The target was an ArsR-family transcriptional regulator from Bacillaceae, or possibly a single domain of it. The site in question was a mostly helical surface, made up of a stretch from the middle of the chain and the region near the C terminus.

Target sequence: MAYRKPIPIKELKMLRLSRELQKIDFLSSIFHHFTQPVRLRILYALTIEKELNVTETAGLIQSSAATASHHLRRMHEANILQIRKEGRENHYQIKNNNIERLVHEIIEWEQE

The binder was an antibody Fv, with a heavy chain (HC) and a light chain (LC).

Starting sequences: VH: QVQLVQSGAEVKKPGSSVKVSCKASGGNFSIQSLSWVRQAPGQGLEWMGSIHLFIDKTNYAQKFQGRVTITADESTSTAYMELSSLRSEDTAVYYCARERGYGLKHWGQGTLVTVSS VL: DIQMTQSPSSVSASVGDRVTITCRASQGISNYLNWYQQKPGKAPKLLIYATDDLESGVPSRFSGSGSGTDFTLTISSLQPEDFATYYCQQDYSLSTFGQGTKVEIK

Backbone model:
Amino acid sequence: MAYRKPIPIKELKMLRLSRELQKIDFLSSIFHHFTQPVRLRILYALTIEKELNVTETAGLIQSSAATASHHLRRMHEANILQIRKEGRENHYQIKNNNIERLVHEIIEWEQE
Amino acid sequence: QVQLVQSGAEVKKPGSSVKVSCKASGGNFSIQSLSWVRQAPGQGLEWMGSIHLFIDKTNYAQKFQGRVTITADESTSTAYMELSSLRSEDTAVYYCARERGYGLKHWGQGTLVTVSS
Amino acid sequence: DIQMTQSPSSVSASVGDRVTITCRASQGISNYLNWYQQKPGKAPKLLIYATDDLESGVPSRFSGSGSGTDFTLTISSLQPEDFATYYCQQDYSLSTFGQGTKVEIK
């Protein structure tokens, strides 16, 4: 049976702080996207339409397809959006219910 | 707290139109997303359409396409539903309901519209 | 339009009974399914949203489950104030209500 040393109190605090920083870093990354008006508009539209492709997104934000694709890909890379493939098209959706609830809270927070 | 207050009951003749208002009050908010739902006497709920001001979109159930118009005035926090070419089958209580997150959380008191000769 | 079919049309039950209401969509709606309670002369009240999330202030005896096309509302122990009509609603594509289920005193 291998000898086991107790973890020092300082190391236990660092382990808990590291987990909290990972959550904070993730939330900060999400909020970085939410502070960009064009991305927030895309996200709110997704709570209504449930999915959008690049062409629909370009129309929504009145931009080129390249600009729309850039925003969608950045939010996908950040795990805010997921992709459902249909033939040659990528259909973007909000990744999960927790993110969708957050989008609603941000959009509606001043209505109370 | 949020309250949705609708205009009063109306009696209409077939072929005419009705316009029901829905005013949001309480708290510091405006109409951003709102649905209209009707219920004929003794019948179930029937979704008519929605308006989403943030993305400038209005949706209509296929059954009402061409007869219903949903509008809103952000400055007065009031939404409107106009139904044209009324028939006796349109006799119902008309509700406005606020879309917030998931589902219709806040409902108006309902407006009875009676269509009779 | 996506059609929502509720079953049964009515339930005759006693206080304390377990009541189960089902709702079936004509196509997949993911988890975009809400449940409402309506009492005579009143506007509907949201009970459950996103299939299984309980609205604030709704008693824990109400629960929802399901996915895709098949969904269930359960009242674990029926109370006198639960005699009402219940509606499901999909909001995946436009919106559609089920025809309703009336829960009444046996």

Numbering runs sequentially along each chain, not by an antibody scheme, and residues without an HC or LC label belong to the target. Every structure was modeled, and every verdict on binding is a prediction from that model, not a measurement. Each step was compared with the parent, the best design up to that point. The first parent had no reliable pose on the target.

## Step 1: LC Tyr92

Taken on its own, LC p.Tyr92Glu appeared to disfavor predicted binding. The replacement exchanged an aromatic ring in CDR-L3 for a negative charge. Neither version could be placed reliably, so no contact could explain the difference. The parent stayed.

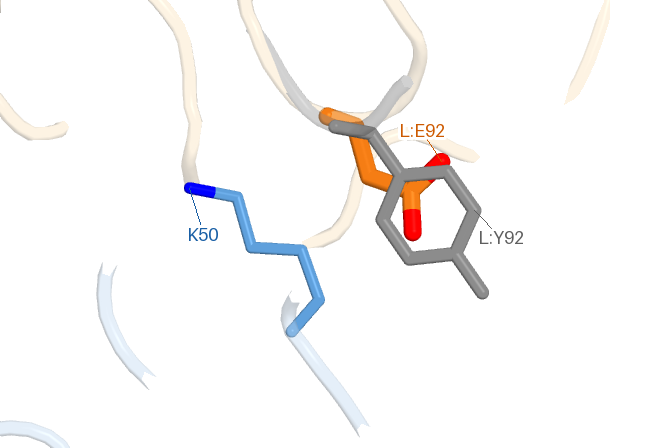
LC p.Tyr92Glu is shown near Lys50, with the old side chain gray, the new one orange and target residues blue. Each close-up shows one of several predicted models, with close polar atoms joined by dashes; the text follows the consensus of the predictions, so the two can differ.

## Step 2: HC Ile55

Per the model, HC p.Ile55Glu probably impaired recognition of the target. A hydrophobic side chain in CDR-H2 became an acid, which is costly to bury. With both poses uncertain, that remained only a possible reason, and the isoleucine was retained.

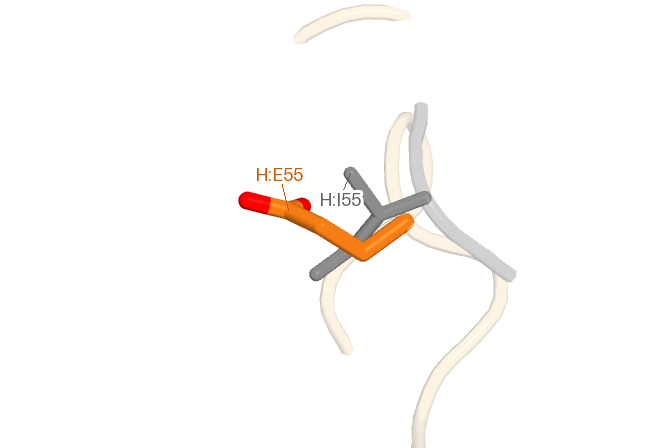
HC p.Ile55Glu is shown with the old binder laid onto the new pose and no target residue near enough to draw.

## Step 3: LC Tyr32

Given LC p.Tyr32Thr, the model expected diminished binding. Threonine preserved a hydroxyl in CDR-L1 but gave up the ring and most of the reach. There was still no dependable pose to interpret, and the replacement was dropped.

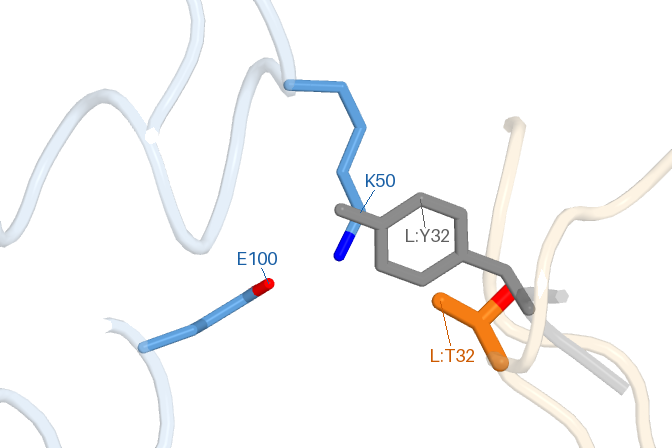
LC p.Tyr32Thr is shown with Lys50 and Glu100.

## Step 4: LC Tyr32

By itself, LC p.Tyr32Leu appeared to weaken predicted binding. The pose remained unresolved and the parent was unchanged. Since neither a small polar residue nor an aliphatic one had matched tyrosine, the ring itself seemed likely to matter.

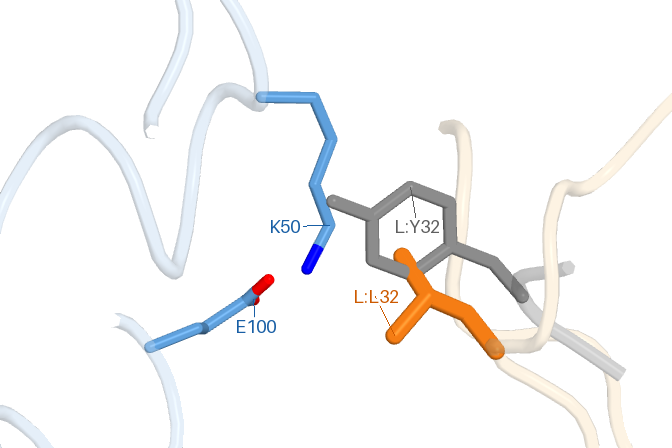
LC p.Tyr32Leu is shown beside Lys50 and Glu100.

## Step 5: HC Ile55

According to the model, HC p.Ile55Val probably enhanced recognition, and this design became the parent. A credible pose now emerged, with HC Val55 resting against Ala45 and Ile48. Valine is one carbon shorter than isoleucine and, unlike the glutamate tried earlier, nonpolar. I would infer that this helical patch suited a compact hydrophobic group, although there was no trustworthy earlier pose for comparison.

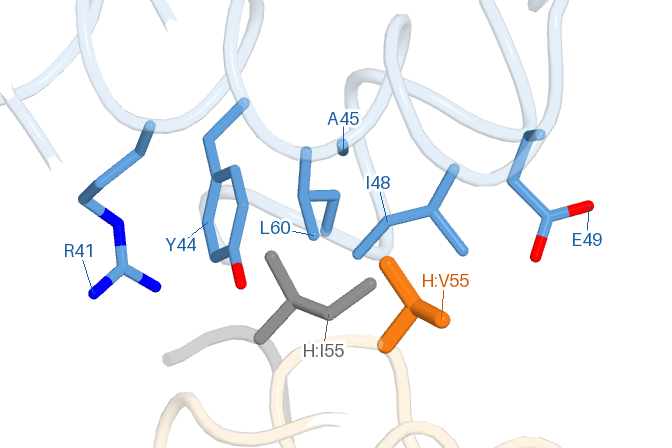
HC p.Ile55Val is shown with Arg41, Tyr44, Ala45, Ile48, Glu49 and Leu60.

## Step 6: HC Tyr102

With HC p.Tyr102Arg, the model expected improved binding, and the replacement was carried forward. The CDR-H3 tyrosine had lain against Glu100, Arg101 and His104. Arginine traded that packing for a salt bridge to Glu100, plausibly a better use of an acidic neighbor.

The rest of the interface shifted too. HC Ile31 gained packing with Tyr44, HC Phe54 with Ile48, and the HC Gly101 backbone formed a hydrogen bond to Glu108. Meanwhile, HC Arg98 lost its salt bridge to Glu108, and LC Tyr32 its hydrogen bond to Glu100.

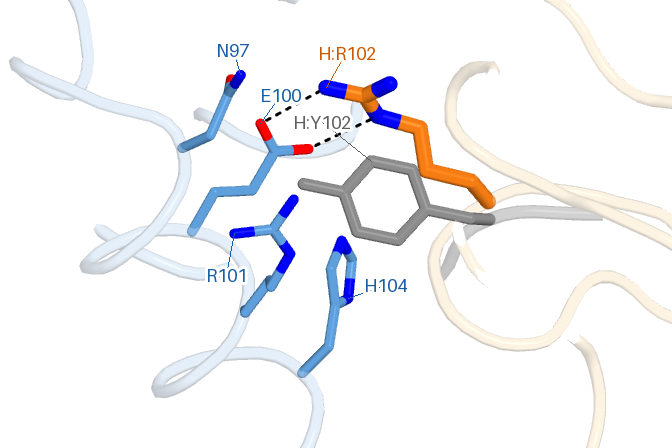
HC p.Tyr102Arg is shown with Asn97, Glu100, Arg101 and His104.

## Step 7: LC Tyr32

Considered alone, LC p.Tyr32Ile appeared to disfavor predicted binding strongly. In the parent, the tyrosine leaned on Lys50, in a target loop. With isoleucine, the complex no longer had a reliable pose. A flat ring can support a long lysine side chain, which may be why threonine, leucine and isoleucine all fell short. Tyrosine stayed.

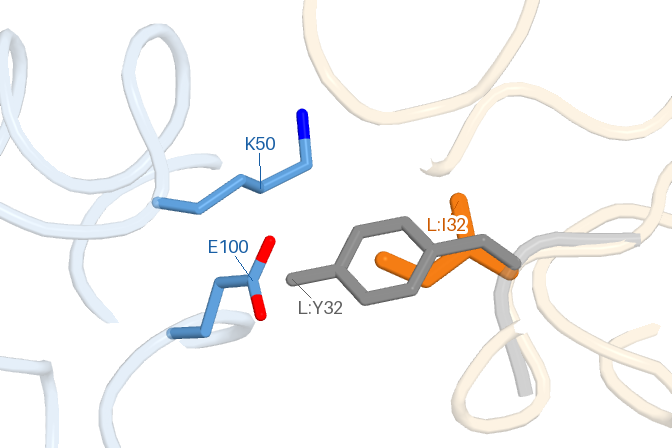
LC p.Tyr32Ile is shown near Lys50 and Glu100, with the variant laid onto the parent's pose.

## Step 8: HC Ile31

Per the model, HC p.Ile31Asn probably left recognition intact. This CDR-H1 position kept its backbone hydrogen bond to Tyr44 but stopped packing against that residue, and the bond from HC Gly101 to Glu108 also disappeared. Those contacts seemed dispensable here, while the surviving bond needed no particular side chain. With no clear gain, the parent stood.

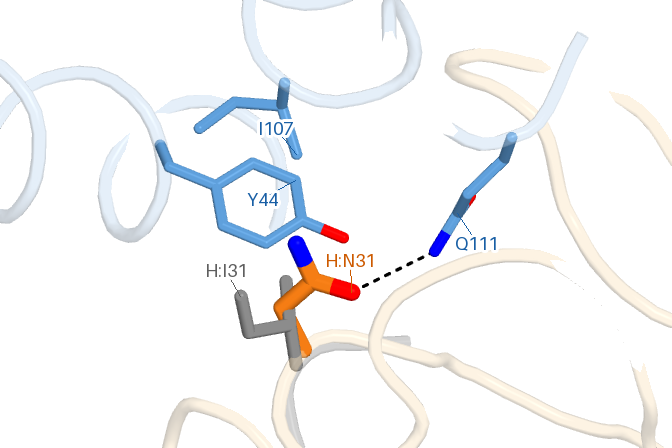
HC p.Ile31Asn is shown with Tyr44, Ile107 and Gln111.

## Step 9: HC His52, Phe54 and Arg100

Given HC p.His52Tyr + p.Phe54His + p.Arg100Glu, the model expected greatly diminished binding, and the set was discarded. HC His52 had touched Ile48, HC Phe54 had nestled among Arg41, Tyr44, Ala45 and Ile48, and HC Arg100 had packed and formed a salt bridge with Glu108. The variant could not be placed with confidence.

Crowding at HC 52, added polarity at HC 54 and charge repulsion at HC 100 were all plausible causes, but this step could not separate them.

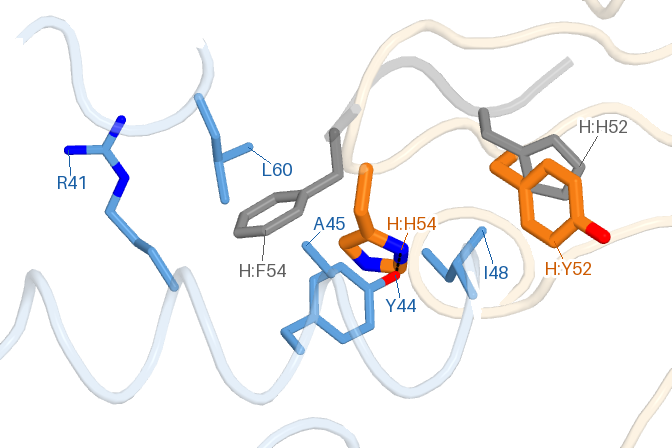
HC p.His52Tyr + p.Phe54His are shown with Arg41, Tyr44, Ala45, Ile48 and Leu60.

## Step 10: HC Arg100

Taken on its own, HC p.Arg100Lys appeared neutral for predicted binding. Lysine reproduced both the packing and the salt bridge with Glu108, suggesting that either long, positive side chain would serve. HC Ile31 lost its contacts with Tyr44, and HC Gly101 its bond to Glu108, at no evident cost. The parent kept arginine.

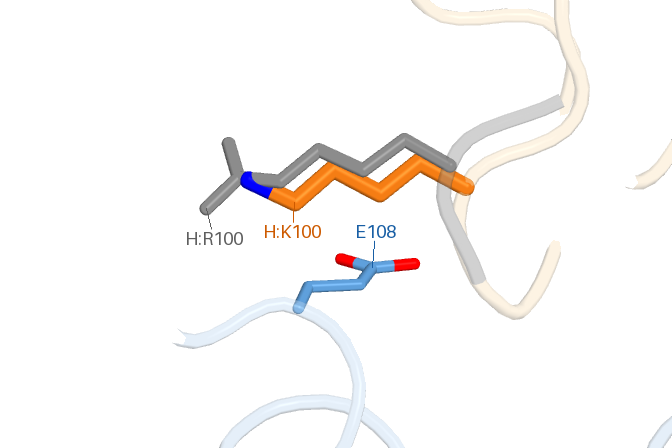
HC p.Arg100Lys is shown with Glu108.

## Step 11: LC Asp53

In the model, LC p.Asp53Glu probably preserved recognition much as it was. Both acids reached from CDR-L2 to form a salt bridge with Arg101, so the pairing apparently tolerated an extra methylene. HC Ile31 slipped off the Tyr44 side chain. The replacement was not adopted.

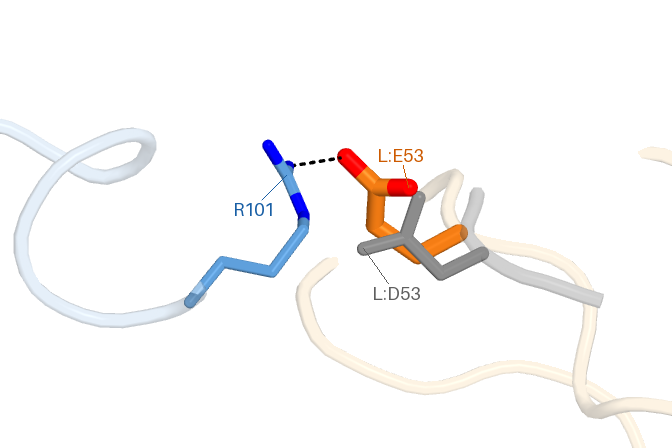
LC p.Asp53Glu is shown with Arg101.

## Step 12: HC His52

With HC p.His52Glu, the model expected far weaker binding. The histidine had packed against Ile48, whereas the glutamate variant had no convincing pose. A carboxylate is a poor partner for an aliphatic surface, and the loss of the ring may have added to the penalty. Histidine was retained.

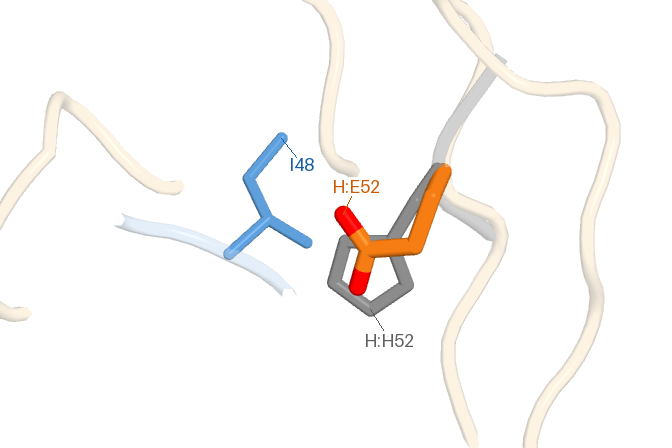
HC p.His52Glu is shown near Ile48, with the variant laid onto the parent's pose.

## Step 13: HC Val55, Lys57 and Gly101

Taken together, HC p.Val55Ala + p.Lys57Asp + p.Gly101Arg appeared to undermine predicted binding severely. In the parent, HC Val55 contacted Ala45, Ile48 and Glu49, HC Lys57 formed a salt bridge with Glu49, and the HC Gly101 backbone bonded to Glu108. The variant had no reliable pose and was set aside.

Alanine offered less packing surface, aspartate could have repelled Glu49, and arginine added bulk where there had been no side chain. None could be blamed individually.

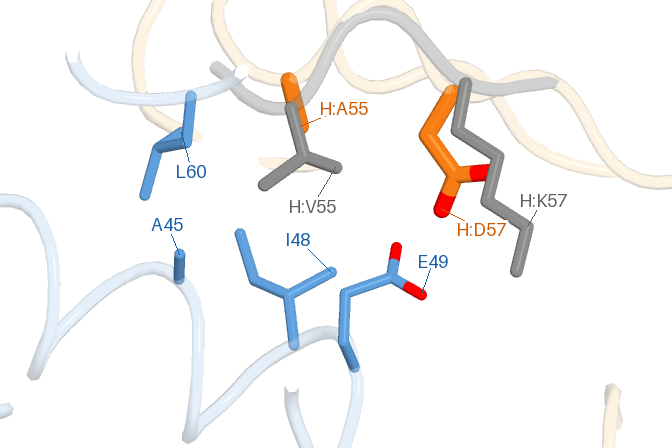
HC p.Val55Ala + p.Lys57Asp are shown near Ala45, Ile48, Glu49 and Leu60, with the variant laid onto the parent's pose.

## Step 14: HC Arg102

Per the model, HC p.Arg102Glu probably impaired recognition greatly. The arginine had been paired with Glu100, and reversing its charge left the complex without a dependable pose. Repulsion between the acids was the natural inference, consistent with the earlier preference for arginine over neutral tyrosine. The parent stayed.

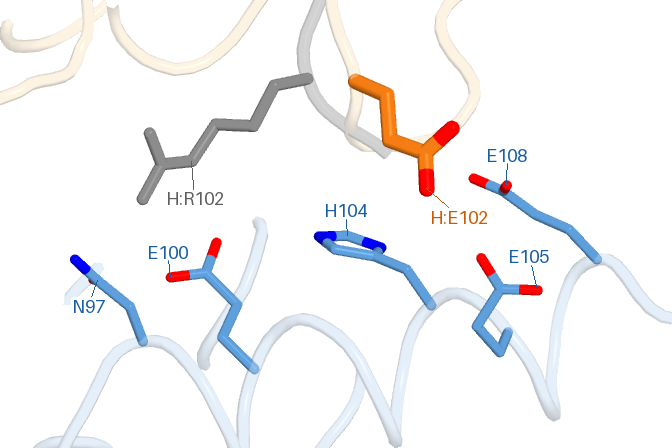
HC p.Arg102Glu is shown near Asn97, Glu100, His104, Glu105 and Glu108, with the variant laid onto the parent's pose.

## Step 15: HC Glu99

Given HC p.Glu99Arg, the model expected greatly improved binding, and this became the parent. The CDR-H3 glutamate had made no lasting contact with the target, while arginine formed a hydrogen bond to Tyr44. HC Arg102 also gained a hydrogen bond to Asn97, and HC Ile31 lost its packing with Tyr44.

Those changes seemed modest for so large an effect. Turning a negative charge positive near the target's acidic C-terminal region may have contributed more broadly.

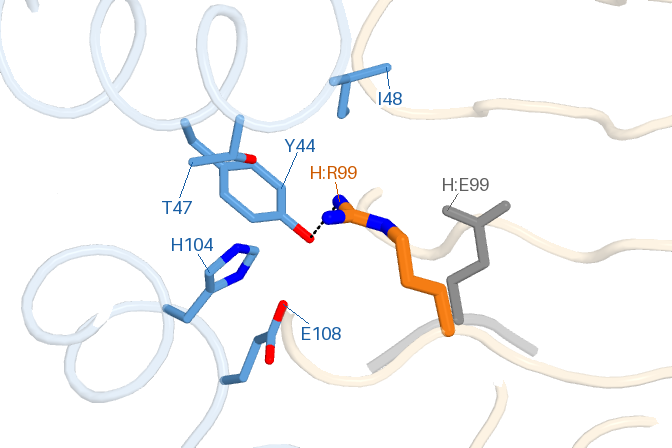
HC p.Glu99Arg is shown with Tyr44, Thr47, Ile48, His104 and Glu108.

## Step 16: HC Asn28, Ile31 and Arg100

As a group, HC p.Asn28Thr + p.Ile31Leu + p.Arg100Lys appeared to favor predicted binding, and all were carried forward. In CDR-H1, HC Thr28 kept the backbone hydrogen bond to Gln111 and added a hydrogen bond to Glu110. HC Leu31 preserved the backbone bond to Tyr44 and the packing with Gln111, and now packed against Tyr44 as well.

HC Arg100 had by then been forming salt bridges with Glu105, Glu108 and Glu112. Lysine kept only the bridge to Glu112, while still lying against Glu108. HC Arg99 lost its hydrogen bond to Tyr44.

Because the lysine replacement had been neutral in an earlier parent, the CDR-H1 changes were the likelier source of the gain, though neither was tested alone.

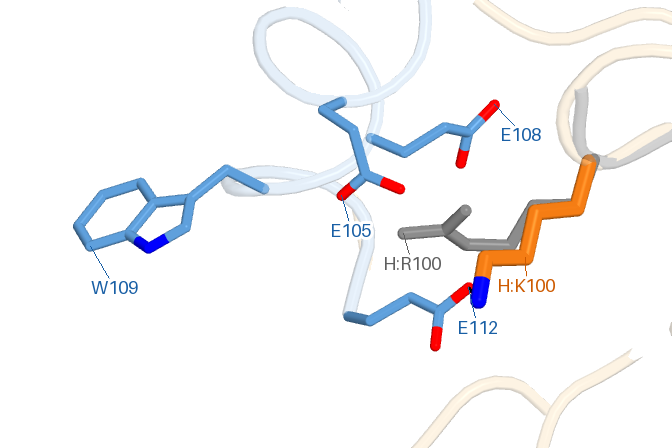
HC p.Arg100Lys is shown with Glu105, Glu108, Trp109 and Glu112.

## Step 17: HC Arg102

According to the model, HC p.Arg102Lys probably impaired recognition. Lysine maintained the salt bridge to Glu100 and packed against it, but lost the hydrogen bond to Asn97. Charge alone was apparently insufficient, and arginine's broad guanidinium group seemed better able to engage both partners. The parent was kept.

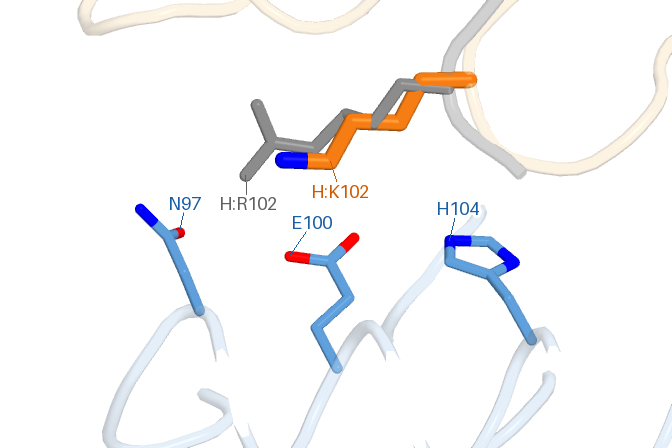
HC p.Arg102Lys is shown with Asn97, Glu100 and His104.

## The resulting design

The best design came from step 16 and carried HC p.Asn28Thr + p.Ile31Leu + p.Ile55Val + p.Glu99Arg + p.Arg100Lys + p.Tyr102Arg, with the LC unchanged. Its predicted binding was far better than that of the starting design, and its interface was modeled with confidence.

Final sequences: VH: QVQLVQSGAEVKKPGSSVKVSCKASGGTFSLQSLSWVRQAPGQGLEWMGSIHLFVDKTNYAQKFQGRVTITADESTSTAYMELSSLRSEDTAVYYCARRKGRGLKHWGQGTLVTVSS VL: DIQMTQSPSSVSASVGDRVTITCRASQGISNYLNWYQQKPGKAPKLLIYATDDLESGVPSRFSGSGSGTDFTLTISSLQPEDFATYYCQQDYSLSTFGQGTKVEIK

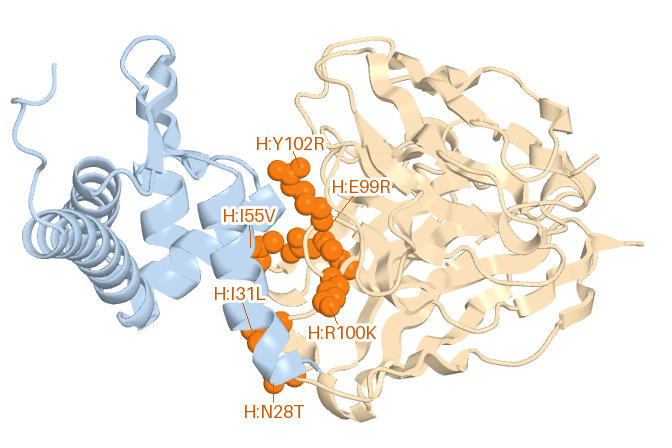
The whole final complex is shown with the target pale blue, the binder pale orange and the side chains that differ from the start as orange spheres.

## What the predictions favored

On the patch around Tyr44, Ala45 and Ile48, the predictions favored close, uncharged packing from HC His52, Phe54 and a compact Val55, with HC Lys57 meeting Glu49 at the edge. Support for HC Phe54 and Lys57 came only from contacts and combined replacements. In CDR-H1, HC Thr28 and Leu31 paired backbone bonds with contacts to Glu110, Gln111 and Tyr44.

Facing the acidic C-terminal region, they favored a positive CDR-H3. HC 102 did best as arginine, engaging Glu100 and Asn97, while HC 100 accepted lysine or arginine. HC Arg98 was paired with Glu108 again in the final model. Arginine was strongly preferred to glutamate at HC 99, although it ended without a steady contact.

On the light chain, they favored tyrosine at LC 32 against Lys50, and either acid at LC 53 opposite Arg101. LC Asn31 bonded to Asn97 and the LC Asp91 backbone to Lys50, though neither position was varied.

The things to avoid, by these predictions, were glutamate at HC 52, 55, 99 or 102 or at LC 92, swapping LC Tyr32 for a smaller nonaromatic residue, and assuming that lysine could always stand in for arginine.